# Substitutions in a nanobody against an Hsp20/alpha crystallin family protein

The target is an Hsp20/alpha crystallin family protein from *Thermosphaera aggregans*.

Target sequence: MSFHDVFDRIRKRMRDLMEEFEAEIEEELTQTYSGVIQPLYTVTEYPDRYEVVLDLPYGDLNALSVKISDSTLKIECDLVKEIKFEKWSIHRNVSFKRYKVELKIPFDADISGAVITRDPKKHFIKVVFPKKK

Starting nanobody, numbered sequentially along the chain: QVQLVESGGGLVQAGGSLRLSCAASESLSRNSAVGWFRQAPGPEREFVATINWGTGYPYYRNSVKGRFTISRDNAKNTVYLQMNNMKPEDTAVYYCAAGGDIRSNDESFYDYWGQGTQVTVSS

All structures and outcomes described here are computed predictions, and none comes from an experiment.

## Trial 1: N31S

What happens when N31S puts a smaller polar side chain in CDR1?

Prediction: The substitution is predicted to be neutral, and the starting design remains the parent. N31 has no consistent contact with the target, and the placement of S31 is uncertain, so the structure offers little to interpret.

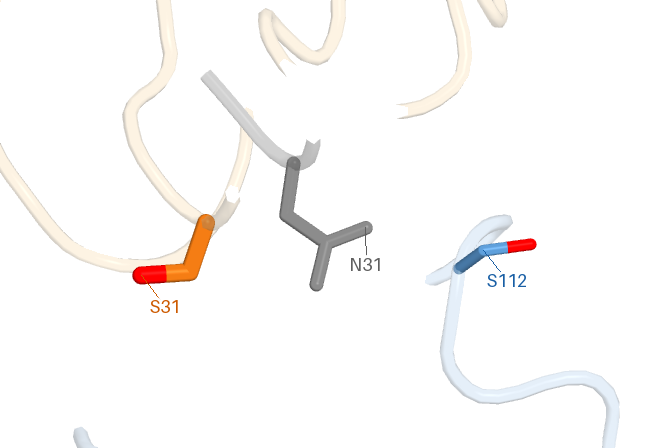
N31S is shown with target S112, with the old side chain in gray, the new one in orange and the target in blue. Dashes in these pictures mark polar contacts in a single prediction; the text follows the consensus of the predictions, so the two can differ.

## Trial 2: N105D

How does N105D, which turns a CDR3 amide into an acid, affect binding?

Prediction: Computed binding goes up, and N105D is carried forward. N105 lies against target T117 and hydrogen-bonds to the backbone of target I116 and R118. D105 keeps only the T117 contact. Elsewhere, binder T55 reaches target S112, while binder Y59 leaves T117.

These contacts do not explain the gain, though a negative charge may suit the neighborhood of target R118.

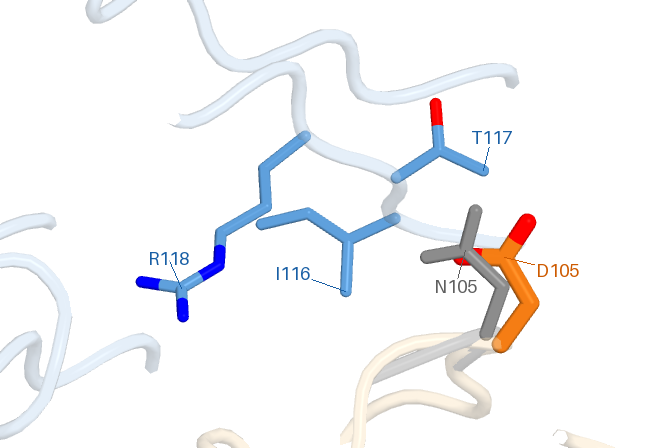
N105D is shown with target I116, T117 and R118.

## Trial 3: S104G

What follows when S104G removes the neighboring side chain in CDR3?

Prediction: Predicted affinity increases, so the parent becomes S104G/N105D. S104 rests on target I116 and hydrogen-bonds to its backbone, whereas G104 only grazes it. In exchange, binder D105 gains hydrogen bonds to the backbone of target I116 and R118, and binder I102 settles against target I68. Glycine probably gives the loop the room or flexibility to align with the target strand.

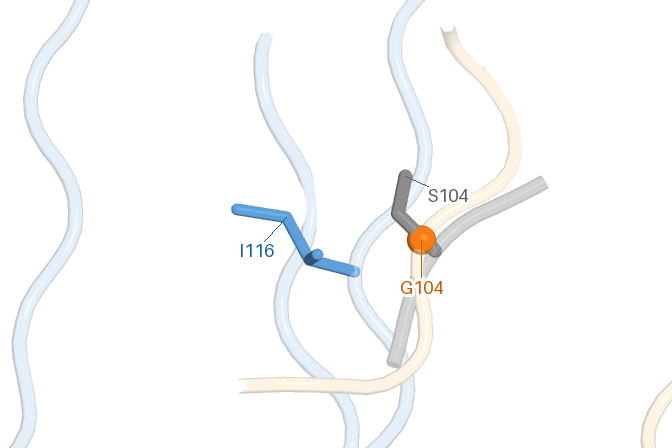
S104G is shown beside target I116.

## Trial 4: D106W

D106W trades a CDR3 acid for a large aromatic ring. Which way does binding move?

Prediction: The modelled interaction gets weaker, and the parent keeps D106. The aspartate forms a salt bridge with target R118. W106 spreads over target L64, I116, T117 and R118 but cannot pair charges, and binder D105 loses its hydrogen bond to the R118 backbone. The wider packing apparently fails to repay these polar losses.

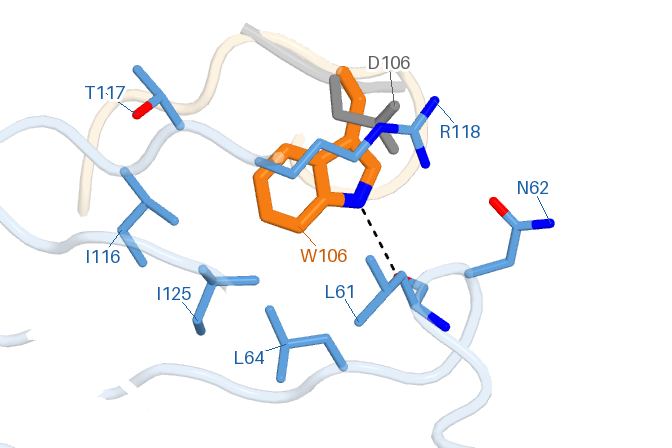
D106W is shown among target residues including L64, I116, T117 and R118.

## Trial 5: F109W

What is the effect of enlarging a CDR3 aromatic ring with F109W?

Prediction: Computed binding goes down sharply, so F109 stays. The phenylalanine sits against target L64, V66, I116 and T117, a mostly hydrophobic patch. W109 adds target R118 and I125 but gives up V66, and binder D101 loses its hydrogen bond to the backbone of target I68. The larger ring may fit only by shifting the rest of the loop.

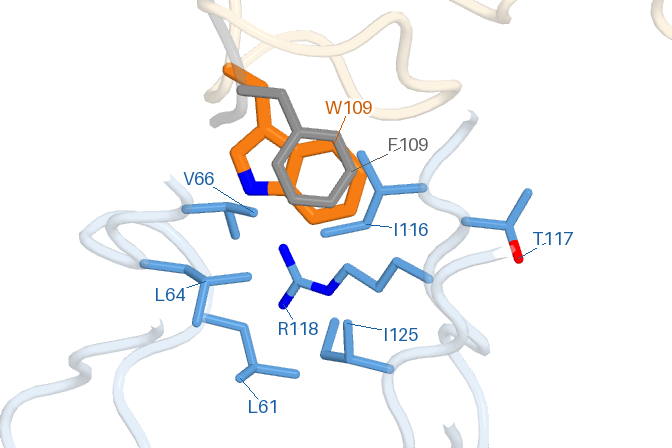
F109W is shown with target L61, L64, V66, I116, T117, R118 and I125.

## Trial 6: D106M

How does the design fare when D106M places a flexible, nonpolar side chain in CDR3?

Prediction: The substitution is expected to reduce affinity and is not kept. M106 touches target L61, R118 and I125, but the salt bridge to R118 is gone. As with tryptophan, hydrophobic contact seems a poor replacement for the charge pair.

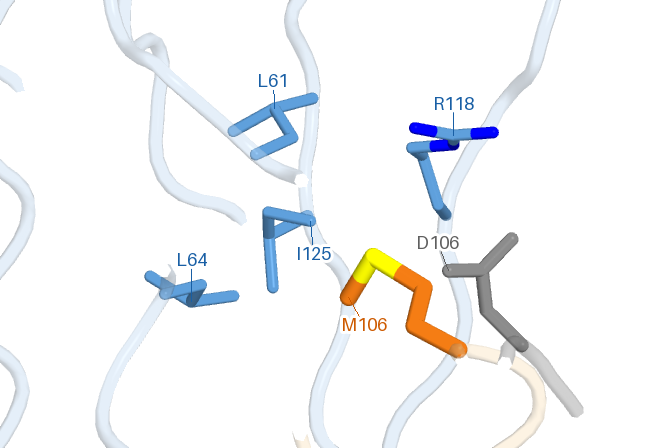
D106M is shown with target L61, L64, R118 and I125.

## Trial 7: S108V

S108V replaces a small polar CDR3 residue with a branched hydrophobic one. What is the result?

Prediction: The modelled interaction gets stronger, making S104G/N105D/S108V the parent. S108 only brushes target L61, L64 and R118. V108 packs against L61, in a target loop, and binder F109 gains contact with target I125. Valine plausibly suits the nonpolar leucine better and extends the hydrophobic cluster around F109.

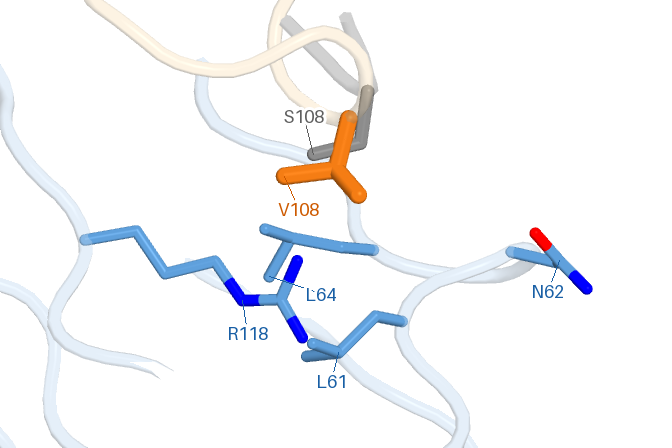
S108V is shown with target L61, N62, L64 and R118.

## Trial 8: G104T

What happens when G104T introduces a branched, hydroxyl-bearing side chain into CDR3?

Prediction: Predicted affinity decreases greatly, and G104 is retained. Where glycine scarcely meets target I116, T104 presses on it and hydrogen-bonds to its backbone, as serine did. Binder D105 loses both its backbone pairing with I116 and its contact with target T117, and binder N52 loses its hydrogen bond to target S112.

Serine and threonine both fall short of glycine, suggesting that a side chain here makes its own bond at its neighbors' expense.

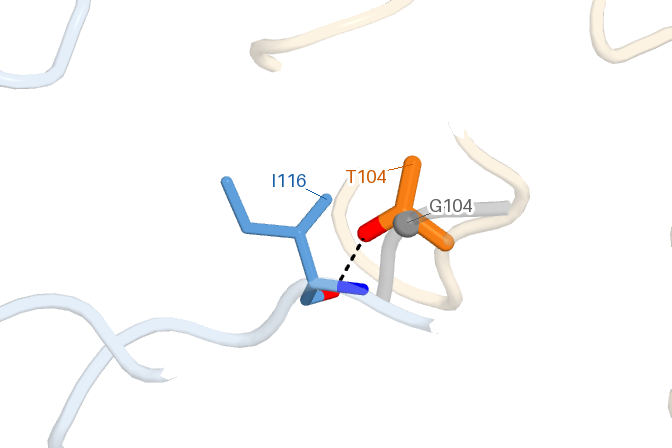
G104T is shown beside target I116.

## Trial 9: D101E

D101E lengthens a CDR3 acid while keeping its charge. How does binding respond?

Prediction: The substitution is predicted to be strongly deleterious, leaving the parent unchanged. D101 lies against target K67 and hydrogen-bonds to the backbone of target I68, both in a strand. E101 keeps the K67 contact but loses the bond. Binder V108 and F109 also part from target L61 and I125, respectively. Charge alone appears insufficient, and the shorter reach of aspartate probably matters.

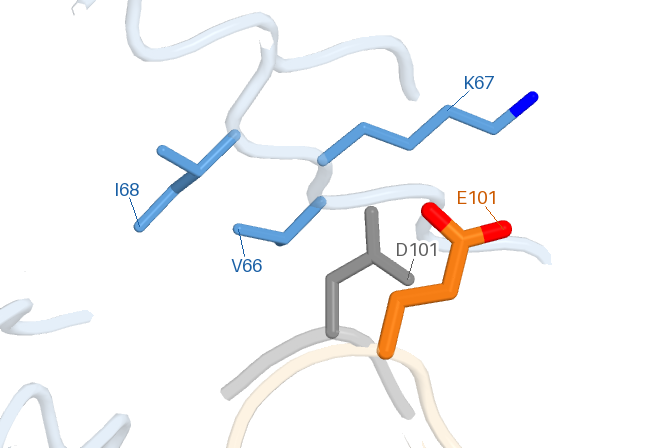
D101E is shown with target V66, K67 and I68.

## Trial 10: D101P

What does the rigid ring introduced by D101P do at the same position?

Prediction: Computed binding goes down steeply, and D101 stays. P101 contacts target V66, K67 and I68, but its side chain cannot hydrogen-bond to the I68 backbone. Glutamate loses the same bond, which points to a shared cause, although proline may also constrain the loop.

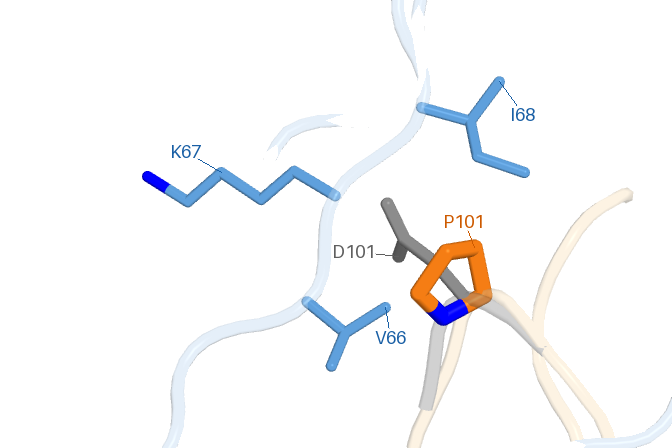
D101P is shown alongside target V66, K67 and I68.

## Trial 11: D106S

How does a small, uncharged polar residue perform in CDR3 with D106S?

Prediction: Predicted affinity decreases, so the substitution is dropped. S106 still touches target R118 but forms no salt bridge, and binder F109 loses contact with target T117 and I125. Aromatic, flexible and small polar replacements all do worse than aspartate, making the negative charge the likely requirement.

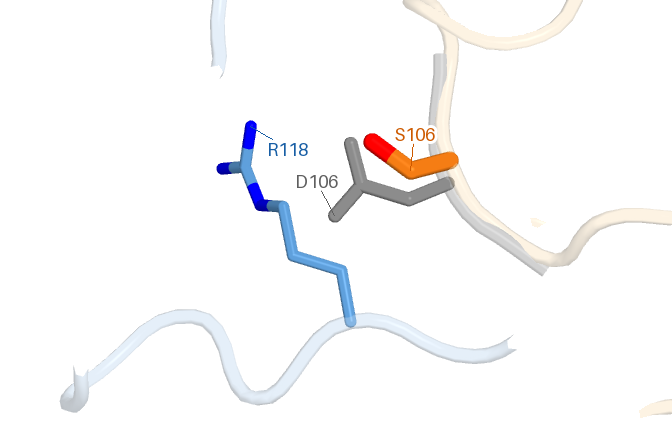
D106S is shown beside target R118.

## Trial 12: F109I

F109I exchanges a CDR3 aromatic ring for a branched aliphatic side chain. What follows?

Prediction: The modelled interaction gets much weaker, and the parent keeps F109. In this parent, the ring spans target L64, V66, I116, T117, R118 and I125. I109 reaches only V66 and I116, and binder V108 comes away from target L61. Since tryptophan also does poorly, the patch seems to select for the size and shape of phenylalanine.

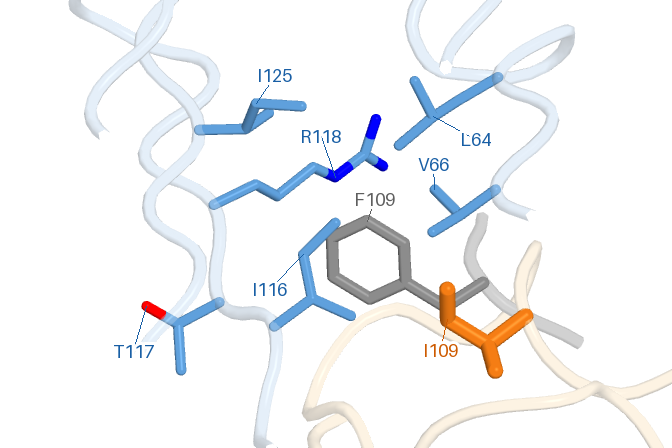
F109I is shown with target L64, V66, I116, T117, R118 and I125.

## Trial 13: R103V

What happens when R103V makes a long, positive CDR3 side chain short and nonpolar?

Prediction: The substitution is predicted to be deleterious, so R103 remains. The arginine rests on target G113, hydrogen-bonds to the backbone of target G113 and A114, and pairs backbone to backbone with target I116. V103 preserves that pairing and touches target V115, but the bonds to G113 and A114 disappear, as does the one from binder N52 to target S112. These polar losses probably outweigh the new packing.

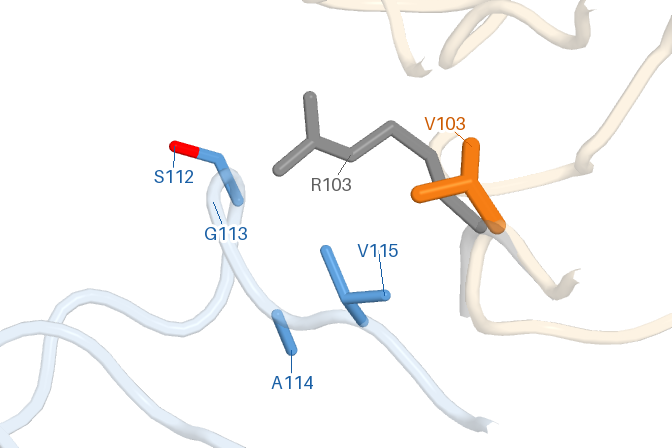
R103V is shown with target S112, G113, A114 and V115.

## Trial 14: D101M

How does binding change when D101M swaps a CDR3 acid for a longer, nonpolar side chain?

Prediction: Predicted affinity decreases by a large margin, and the parent stands. M101 cannot be placed reliably, so its contacts are unknown. Methionine lacks the carboxylate that suits target K67 and the I68 backbone, which is consistent with the other results at this position.

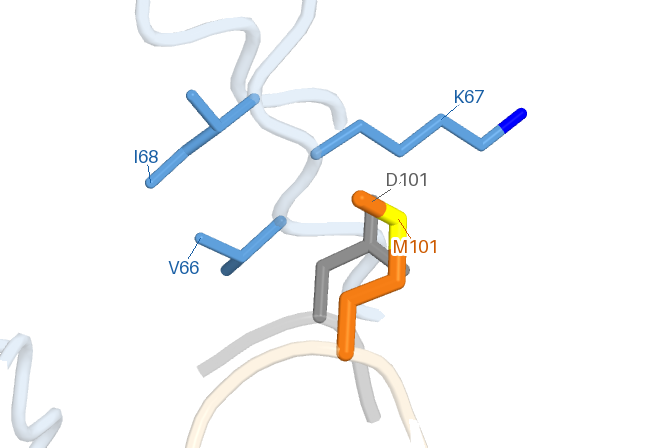
D101M is shown with target V66, K67 and I68.

## Trial 15: D111Y

D111Y replaces an acid late in CDR3 with a polar aromatic residue. What is the effect?

Prediction: The substitution is expected to reduce affinity and is not carried forward. Binder D111 forms a salt bridge with target K67, whereas Y111 hydrogen-bonds to the backbone of target V66. The new bond appears to be worth less than the charge pair.

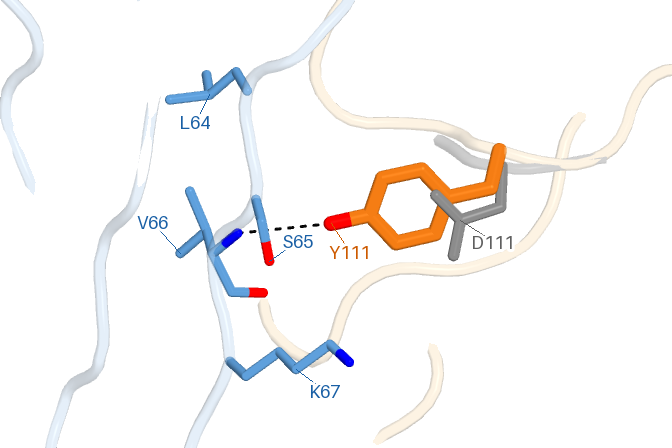
D111Y is shown with target L64, S65, V66 and K67.

## The final design

The best design is S104G/N105D/S108V. Its predicted binding is far stronger than that of the starting nanobody, and its interface is modelled with confidence.

Final sequence: QVQLVESGGGLVQAGGSLRLSCAASESLSRNSAVGWFRQAPGPEREFVATINWGTGYPYYRNSVKGRFTISRDNAKNTVYLQMNNMKPEDTAVYYCAAGGDIRGDDEVFYDYWGQGTQVTVSS

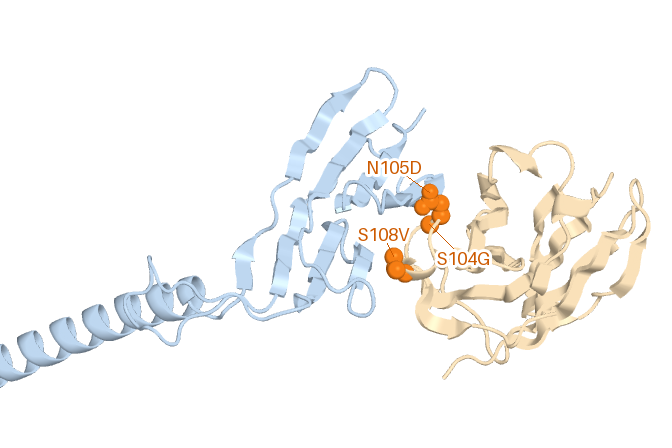
The final complex is shown with the target in pale blue, the binder in pale orange and the S104G/N105D/S108V substitutions as orange spheres.

## What this target wants from a binder

The predictions favor an interface carried by CDR3, with binder R103 and D105 pairing their backbones with the target strand at I116. They prefer glycine between these residues, aspartate over asparagine at 105, and arginine over valine at 103.

Hydrophobic contact is favored where it fits: binder F109 on the patch around target L64, V66, I116 and I125, and binder V108 on target L61. Binder I102 and the CDR2 residues N52 and Y59 also contact the target, but no trial tests them.

Aspartate is favored at binder position 101, for its hydrogen bond to the target I68 backbone, and at 106 and 111, for salt bridges to target R118 and K67, respectively.

The largest predicted penalties come from replacing binder D101, even with glutamate, resizing F109, or putting threonine at 104. The predictions also argue against giving up either salt bridge for extra packing or a hydrogen bond.